# Nanobody design against guanyl-specific ribonuclease C2

The target is guanyl-specific ribonuclease C2 from Aspergillus clavatus: DCDYTCGSHCYSASAVSDAQSAGYQLYSAGQSVGRSRYPHQYRNYEGFNFPVSGNYYEWPILSSGSTYNGGSPGADRVVFNDNDELAGLITHTGASGNGFVACSGW

The starting nanobody, numbered sequentially along its chain, is: QWQLVESGGGLVQAGGSLRLSCTASGFIFSSLFLGWYRQTAGNEREWVAWISSSGRTNYADSVKGRFTISRDNAKNTVYLQMNSLKPEDTAVYYCAAVRRDPEDDREEIYWGQGTPVTVSS

Modelled complex:
Amino acid sequence: DCDYTCGSHCYSASAVSDAQSAGYQLYSAGQSVGRSRYPHQYRNYEGFNFPVSGNYYEWPILSSGSTYNGGSPGADRVVFNDNDELAGLITHTGASGNGFVACSGW
Amino acid sequence: QWQLVESGGGLVQAGGSLRLSCTASGFIFSSLFLGWYRQTAGNEREWVAWISSSGRTNYADSVKGRFTISRDNAKNTVYLQMNSLKPEDTAVYYCAAVRRDPEDDREEIYWGQGTPVTVSS
């Protein structure tokens, strides 16, 4: 059983927690990695009903299990708020255009 | 060489209806997030409605139940159907388009020139 599923990618709660922690650490330090400068604000133009409020930030979560460090971000994102609360997981997989759809499990 | 061209604004009595249109060119329209904002003199632009690339909609509380946003990807056009108009709805209405970079999710907002709407009492 997967705690979260994005397309065909299975993530455990601990994998999500590890990714969130890595992203939030950079966010709290005012830092980012990669050409794309993750983490960066996610404005929720898709209108997801996240269970937590605040400003949201997106951070890549990799199906390999490695912590994102500036290469290709893949399709999947952990979304967290200004208080290091998990908002959800979203993915480009299965979305039209450059949009996101919600991963399952949150 | 992109354009966003709004139309459909004008003068209308309270309780009336207007339909705003915004035609986009120079974009891959089906991938845009589209919305409407409005602005009165001396104030910041106020968000009114959004429609995502997948067609999901959201509305400001002040317009819920009265306004409907829609899109026609074949015509590269986003609409705002405004019903039960009130004098408080008087504003310049702006079309907004957001392009998201397919590789890194960075977002850039593009604005139309605005179409004035006046709702008389």
């Amino acid at each position: 059983d997967c705690d979260y599923t994005c397309g065909s990618h299975c993530y455990s709660a601990s994998a999500v927690s590890d990714a969130q922690s890595a992203g939030y650490q950079l966010y709290s330090a005012g830092q980012s990695v990669g050409r794309s400068r993750y983490p960066h604000q996610y404005r929720n133009y898709e209108g997801f009903n996240f269970p937590v409020s605040g400003n949201y930030y997106e951070w890549p979560i990799l199906s390999s299990g490695s912590t994102y460090n500036g290469g290709s971000p893949g399709a999947d994102r952990v979304v967290f708020n200004d208080n290091d609360e998990l908002a959800g997981l979203i993915t480009h997989t299965g979305a039209s255009g450059n949009g996101f759809v919600a991963c399952s499990g949150w | 060489q992109w354009q966003l061209v709004e139309s459909g604004g004008g003068l209308v009595q309270a309780g009336g209806s207007l339909r705003l249109s915004c035609t986009a060119s120079g974009f891959i329209f089906s991938s845009l997030f589209l919305g409407w904002y409005r602005q009165t003199a001396g104030n910041e632009r106020e968000w009114v409605a959004w429609i995502s690339s997948s067609g999901r909609t959201n509305y400001a509380d002040s317009v819920k139940g009265r306004f409907t946003i829609s899109r026609d990807n074949a015509k590269n056009t986003v609409y705002l159907q405004m019903n039960s108009l009130k004098p408080e709805d008087t504003a310049v209405y702006y079309c907004a388009a957001v392009r998201r970079d397919p590789e890194d999710d960075r977002e850039e907002i593009y604005w139309g020139q605005g179409t004035p709407v006046t709702v008389s009492s």

However believable they look, all the structures and binding effects here are computed, and none is measured.

## The aromatic patch and the charged CDR3 loop

What does F33I+R99Q do to target engagement? It is predicted to weaken it slightly, so the starting design remains the parent sequence, the best design so far. F33 in CDR1 rests against target Y45 and E46, while R99 in CDR3 has no stable partner. The mutant cannot be placed reliably, so the loss of the aromatic ring is only a likely cause.

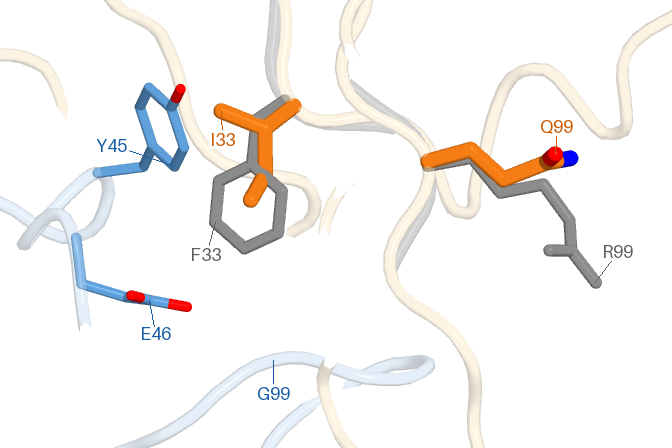
F33I+R99Q is shown near target Y45, E46 and G99, with old side chains gray, new ones orange and target residues blue. Only one of the repeated predictions is pictured each time, with dashes for its possible hydrogen bonds; a bond that most other predictions lack is treated as absent in the text.

Would R100Y+D105H make the nanobody better or worse at binding? Worse, by prediction. In the parent's CDR3, R100 forms a salt bridge with target E46 and lies against N98 and F100. Binder D105 pairs with target R77 and hydrogen-bonds to Y38 and H92. The new geometry is uncertain, but neither replacement keeps the charge that its salt bridge needs.

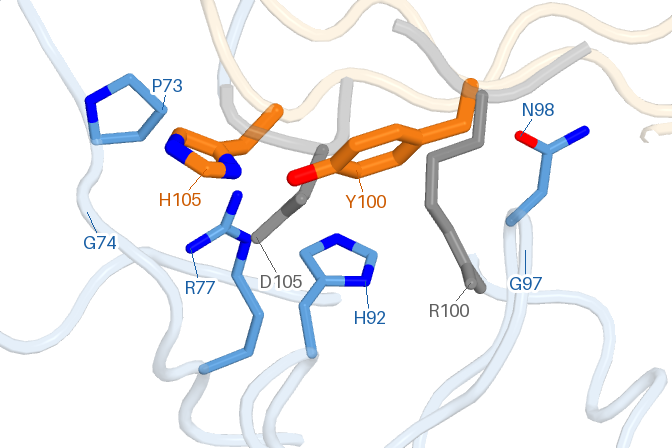
R100Y+D105H is shown near target R77, H92 and N98, with the old binder laid onto the new pose.

Does R56Y+R100M+D104L affect binding? It seems to: predicted binding weakens greatly. R56 in CDR2 normally hydrogen-bonds to the target backbone at E46 and G47, and D104 in CDR3 touches target S36 while its backbone bonds to Y38 and H40. With R100 also replaced, several attachment points may fail together, though no dependable structure shows which matters most.

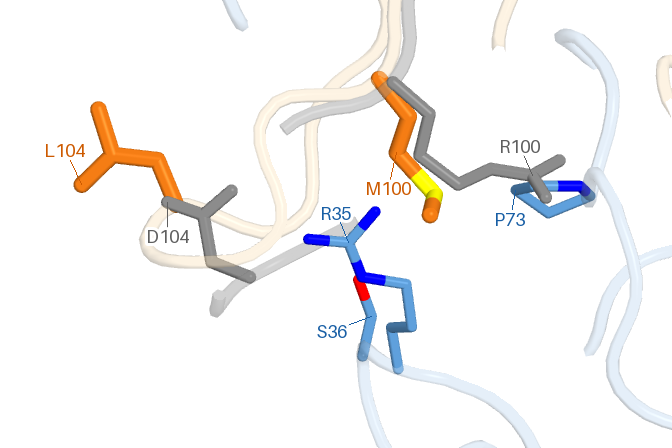
R100M+D104L is shown near target R35, S36 and P73, with the old binder laid onto the new pose.

What follows for engagement from V98F+E103R in CDR3? It is expected to weaken. Binder V98 sits against target Y45, and binder E103 forms a salt bridge with target R35. Phenylalanine might crowd the tyrosine and arginine might repel R35, but the mutant's placement is too uncertain to confirm either.

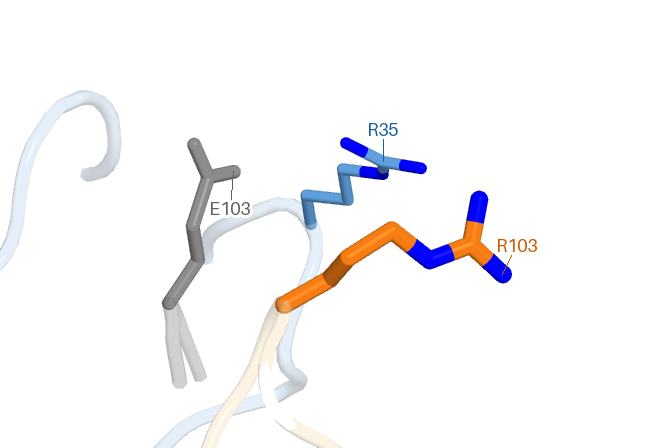
E103R is shown beside target R35.

Hypothetically, would S31N+W50L+P102H help or hurt? It hurts predicted binding. S31 in CDR1 only grazes target G97 and N98, W50 in CDR2 lies against target Y45, and P102 in CDR3 meets target N98. No clear binding mode emerges. Losing tryptophan's broad face is a plausible cost, although that mutation is not tested alone.

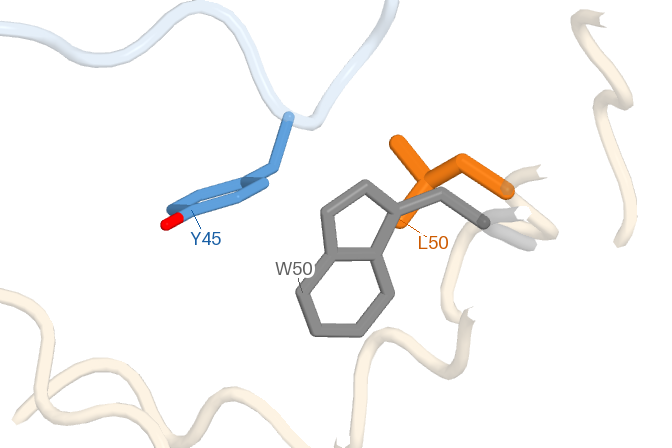
W50L is shown beside target Y45.

## The rim and its neighboring contacts

Does S54A+P102R+R106S change binding? It doesn't appear to: the prediction is about level, and the parent stays. Position 54 in CDR2 has no lasting contact either way, and R102 leans on target N98 as proline does. In CDR3, R106 brushes target S36 and H40, whereas serine brushes only H40. Binder R56 loses its bond to target G47, with little apparent net effect.

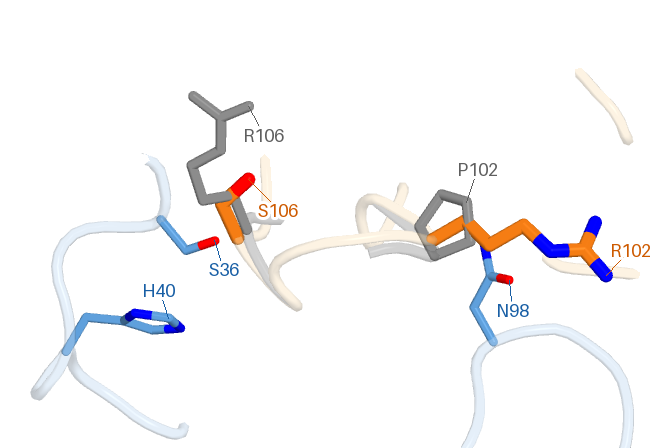
P102R+R106S is shown with target S36, H40 and N98.

What is the forecast for S54T+R56N+E103R? Predicted engagement is probably weaker, though with some doubt. T54 still lacks a steady partner, and the shorter N56 bonds to the target backbone at E46 but no longer at G47. R103 puts a positive charge beside target R35, replacing a salt bridge. These changes may outweigh new contacts from binder S52 to target E46 and binder E107 to target R43.

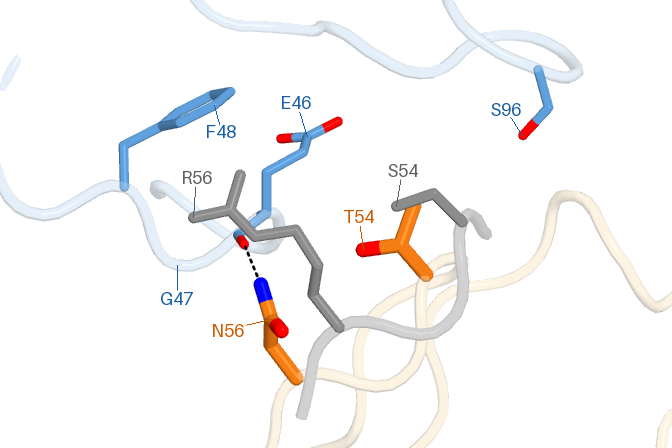
S54T+R56N is shown with target E46, G47, F48 and S96.

Would F33W+R106L make a better or a worse binder? A worse one, as computed, and its position on the target is unresolved. R106 has only a light hold on target S36 and H40, so suspicion falls more on F33W. Tryptophan may be too large for the space phenylalanine fills beside target Y45 and E46.

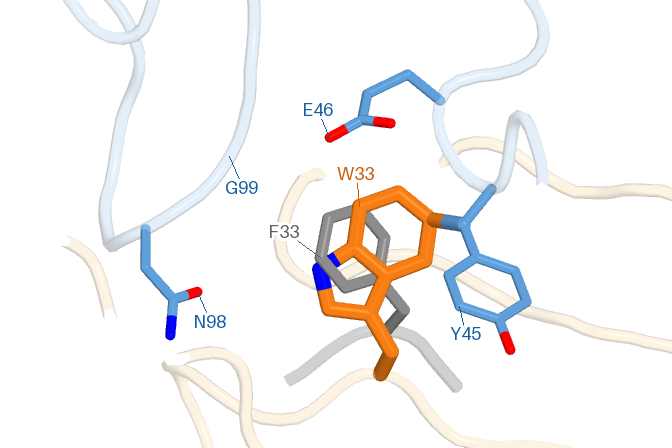
F33W is shown with target Y45, E46, N98 and G99.

Does S53T+P102R make a difference? Apparently not: modelled binding is about the same, and neither mutation is kept. S53 in CDR2 skims target S96 and G99, and threonine skims only S96. R102 keeps proline's contact with target N98 and adds hydrogen bonds to it and to the G97 backbone. Binder R106 gains a bond to the target R37 backbone and binder E107 a salt bridge to target R43, while binder R56 loses its bond to target G47. Extra contacts need not improve a design.

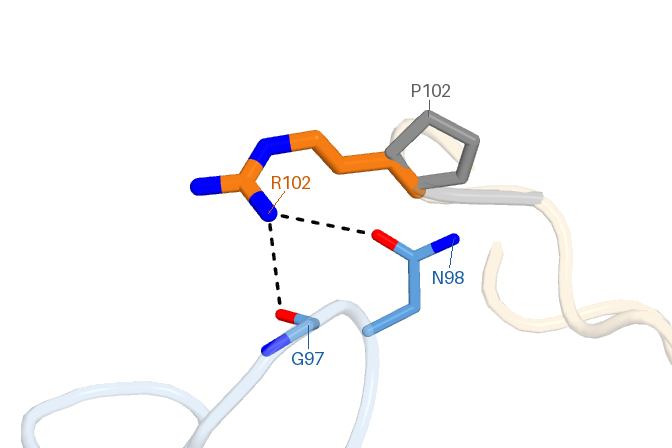
P102R is shown with target G97 and N98.

How should S52I+R100Y affect engagement? The prediction is weaker engagement, with no trustworthy structure. S52 in CDR2 sits at the fringe of target Y45 and E46, where isoleucine may be too bulky. Tyrosine at binder position 100 cannot form the salt bridge to E46. Every step that replaces R100 fares worse, suggesting that it matters, though it never changes alone.

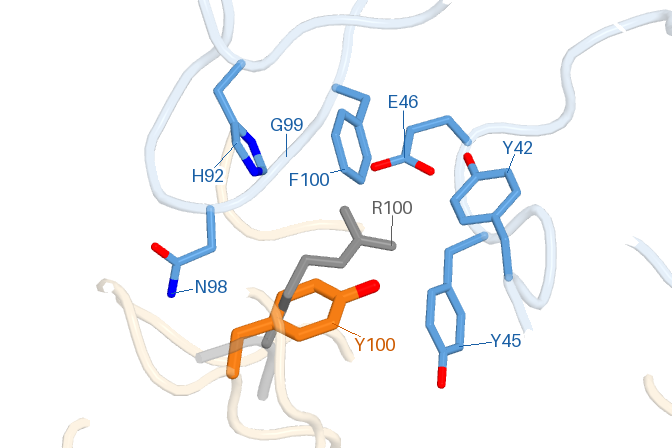
R100Y is shown with target Y42, Y45, E46, N98 and F100.

## The middle of CDR3

Would D104Y alone strengthen or weaken binding? It weakens predicted binding. The parent's aspartate fits against target S36, and its hydrogen bonds to target Y38 and H40 come from its backbone. The mutant's arrangement is unclear, but a large ring could keep that backbone from approaching closely.

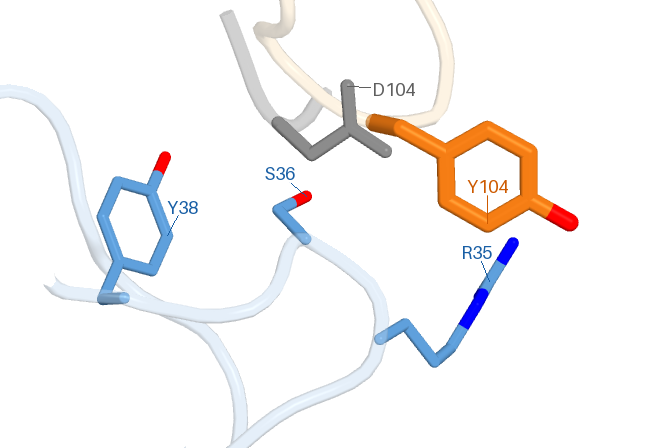
D104Y is shown with target R35, S36 and Y38.

Does E103D alter binding? Not noticeably in the prediction, so the parent is retained. The shorter acid gives up the salt bridge to target R35 and only just reaches target S36. That bridge therefore looks dispensable. If E103R contributes to the earlier losses, repulsion or bulk is the likelier reason.

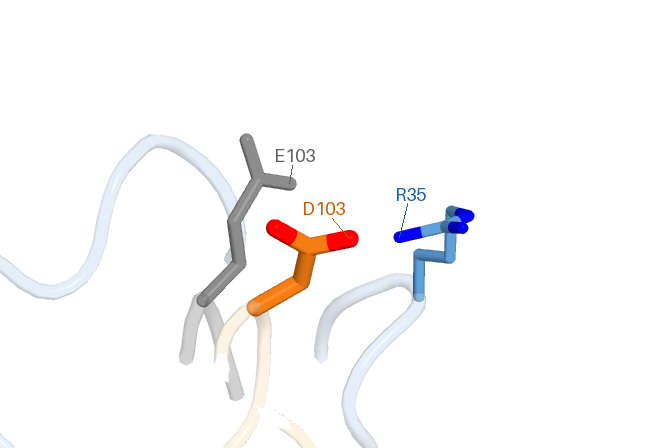
E103D is shown beside target R35.

What consequence does P102L+D104Y have for engagement? It is computed to be weaker. The mutations change the residues facing target N98 and S36, and the resulting contacts cannot be assigned with confidence. D104Y is unfavorable alone, so leucine need not be to blame.

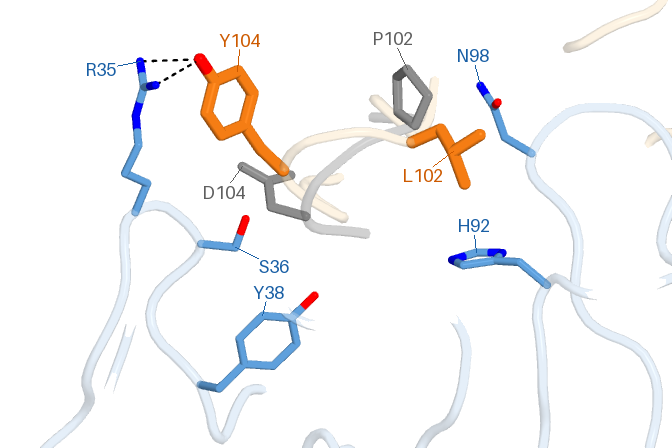
P102L+D104Y is shown with target R35, S36, Y38, H92 and N98.

Is the nanobody better or worse with P102N? Neither, by prediction, and proline stays. Asparagine trades close packing with target N98 for a hydrogen bond. Binder N58 gains bonds to the target backbone at Y45 and E46, while binder R56 loses its bond to target G47 and binder D105 its contact with target F100. The gains and losses may cancel.

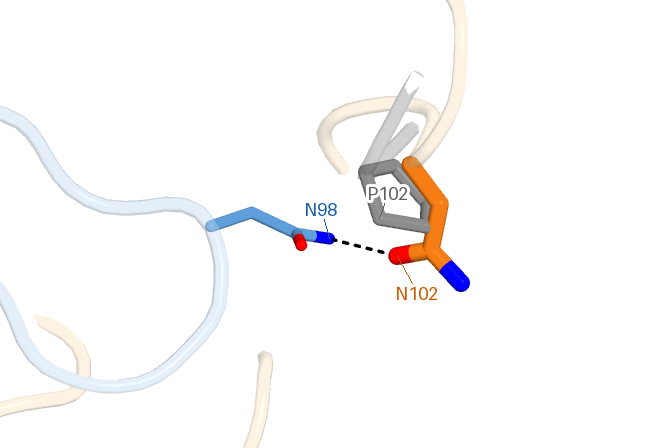
P102N is shown beside target N98.

## The target loops around N98 and Y45

Does S31I+S53N+P102R affect binding? It seems to: predicted binding improves, and this becomes the parent sequence. I31, like serine, only grazes target G97 and N98. N53 turns a faint contact into a hydrogen bond to the target S96 backbone, and R102 again adds bonds to target G97 and N98. Longer hydrogen-bond donors plausibly suit this loop's accessible backbone. P102R brings no net gain in earlier combinations, so its companions probably contribute, but none is isolated.

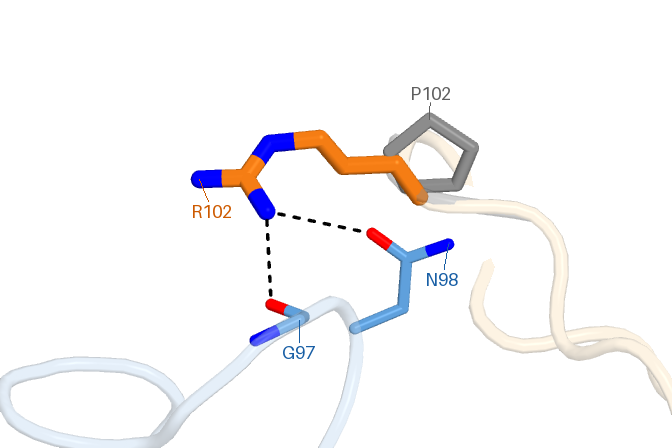
P102R is shown with target G97 and N98.

What should F33I+N58R do to engagement? It is predicted to weaken it greatly, and the pair is dropped. N58 in CDR2 has no consistent target contact, whereas F33 lies against target Y45 and E46. The mutant has no reliable placement, but branched isoleucine may be a poor substitute for a flat ring there.

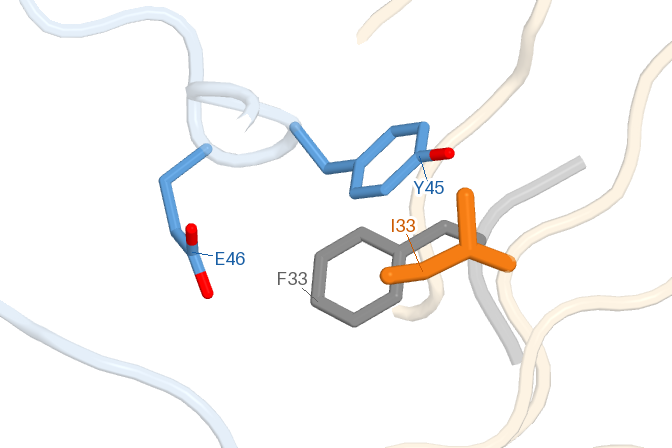
F33I is shown with target Y45 and E46.

Would N58R by itself leave the nanobody worse at binding the target, or better? Better, as modelled, and the mutation joins the parent sequence. The long arginine reaches where asparagine does not, bonding to the target N44 backbone and resting on G47. Binder N53 loses its bond to target S96 and binder R102 its bond to target N98, so neither bond seems essential. The comparison also points to F33I as the cause of the previous step's loss.

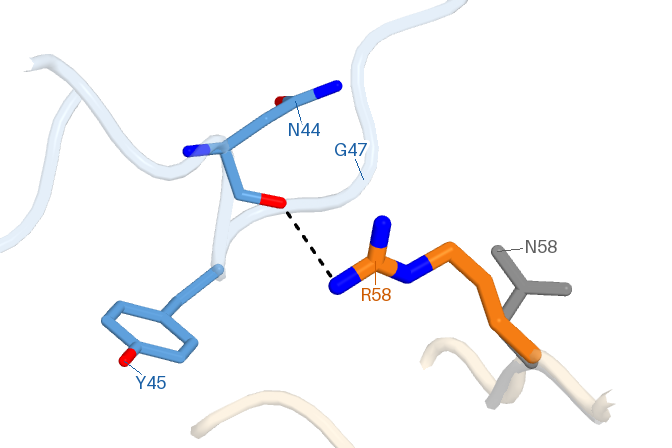
N58R is shown with target N44, Y45 and G47.

Does D101S+R102G influence binding? It appears to: predicted binding improves slightly, and both mutations are kept. These CDR3 positions make only glancing contact with target N98 before and after, so their own contacts do not explain the gain. Nearby, binder D104 regains its backbone bond to target H40, and binder R106 settles against H40. Smaller, more flexible residues may let the loop seat better.

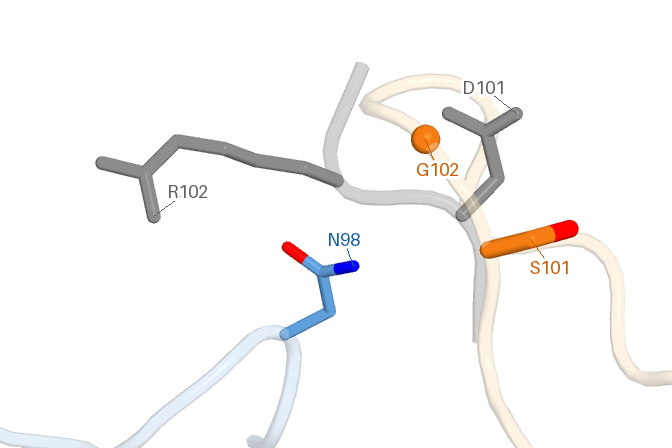
D101S+R102G is shown beside target N98.

## The whole interface

The best design carries S31I+S53N+N58R+D101S+P102G and is predicted to bind far better than the start, with moderate confidence in its modelled interface.

Its sequence is: QWQLVESGGGLVQAGGSLRLSCTASGFIFSILFLGWYRQTAGNEREWVAWISNSGRTRYADSVKGRFTISRDNAKNTVYLQMNSLKPEDTAVYYCAAVRRSGEDDREEIYWGQGTPVTVSS

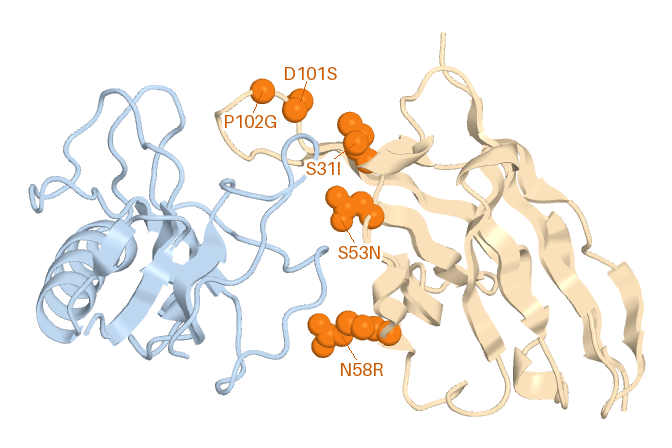
The final complex shows the target in pale blue and the binder in pale orange, with side chains that differ from the start as orange spheres.

What does this target want from a binder? Around target Y45, the predictions favor aromatic F33 and W50 with compact V98, flanked by binder E107. At target E46, they favor a salt bridge from binder R100, which also lies against target N98 and F100, and a small S52 alongside. Binder R56 supplies a long hydrogen-bond donor for the target backbone at E46 and G47. Arginine is also favored at binder position 58, although its contacts do not show up as steady in the final model.

In CDR3, the favored designs keep a small D104 against target S36 and H40. They also keep an acidic D105, which bonds to target Y38, H92 and R77 despite the nearby negative charge of target E58. Binder position 102 accepts proline, asparagine, arginine or glycine, and position 103 accepts either acid.

The predictions argue most directly against the binder mutations F33I and D104Y. With less certainty, because other mutations come along, they also discourage enlarging F33 or V98, shrinking W50, replacing R56, R100 or D105, and putting a positive charge next to target R35.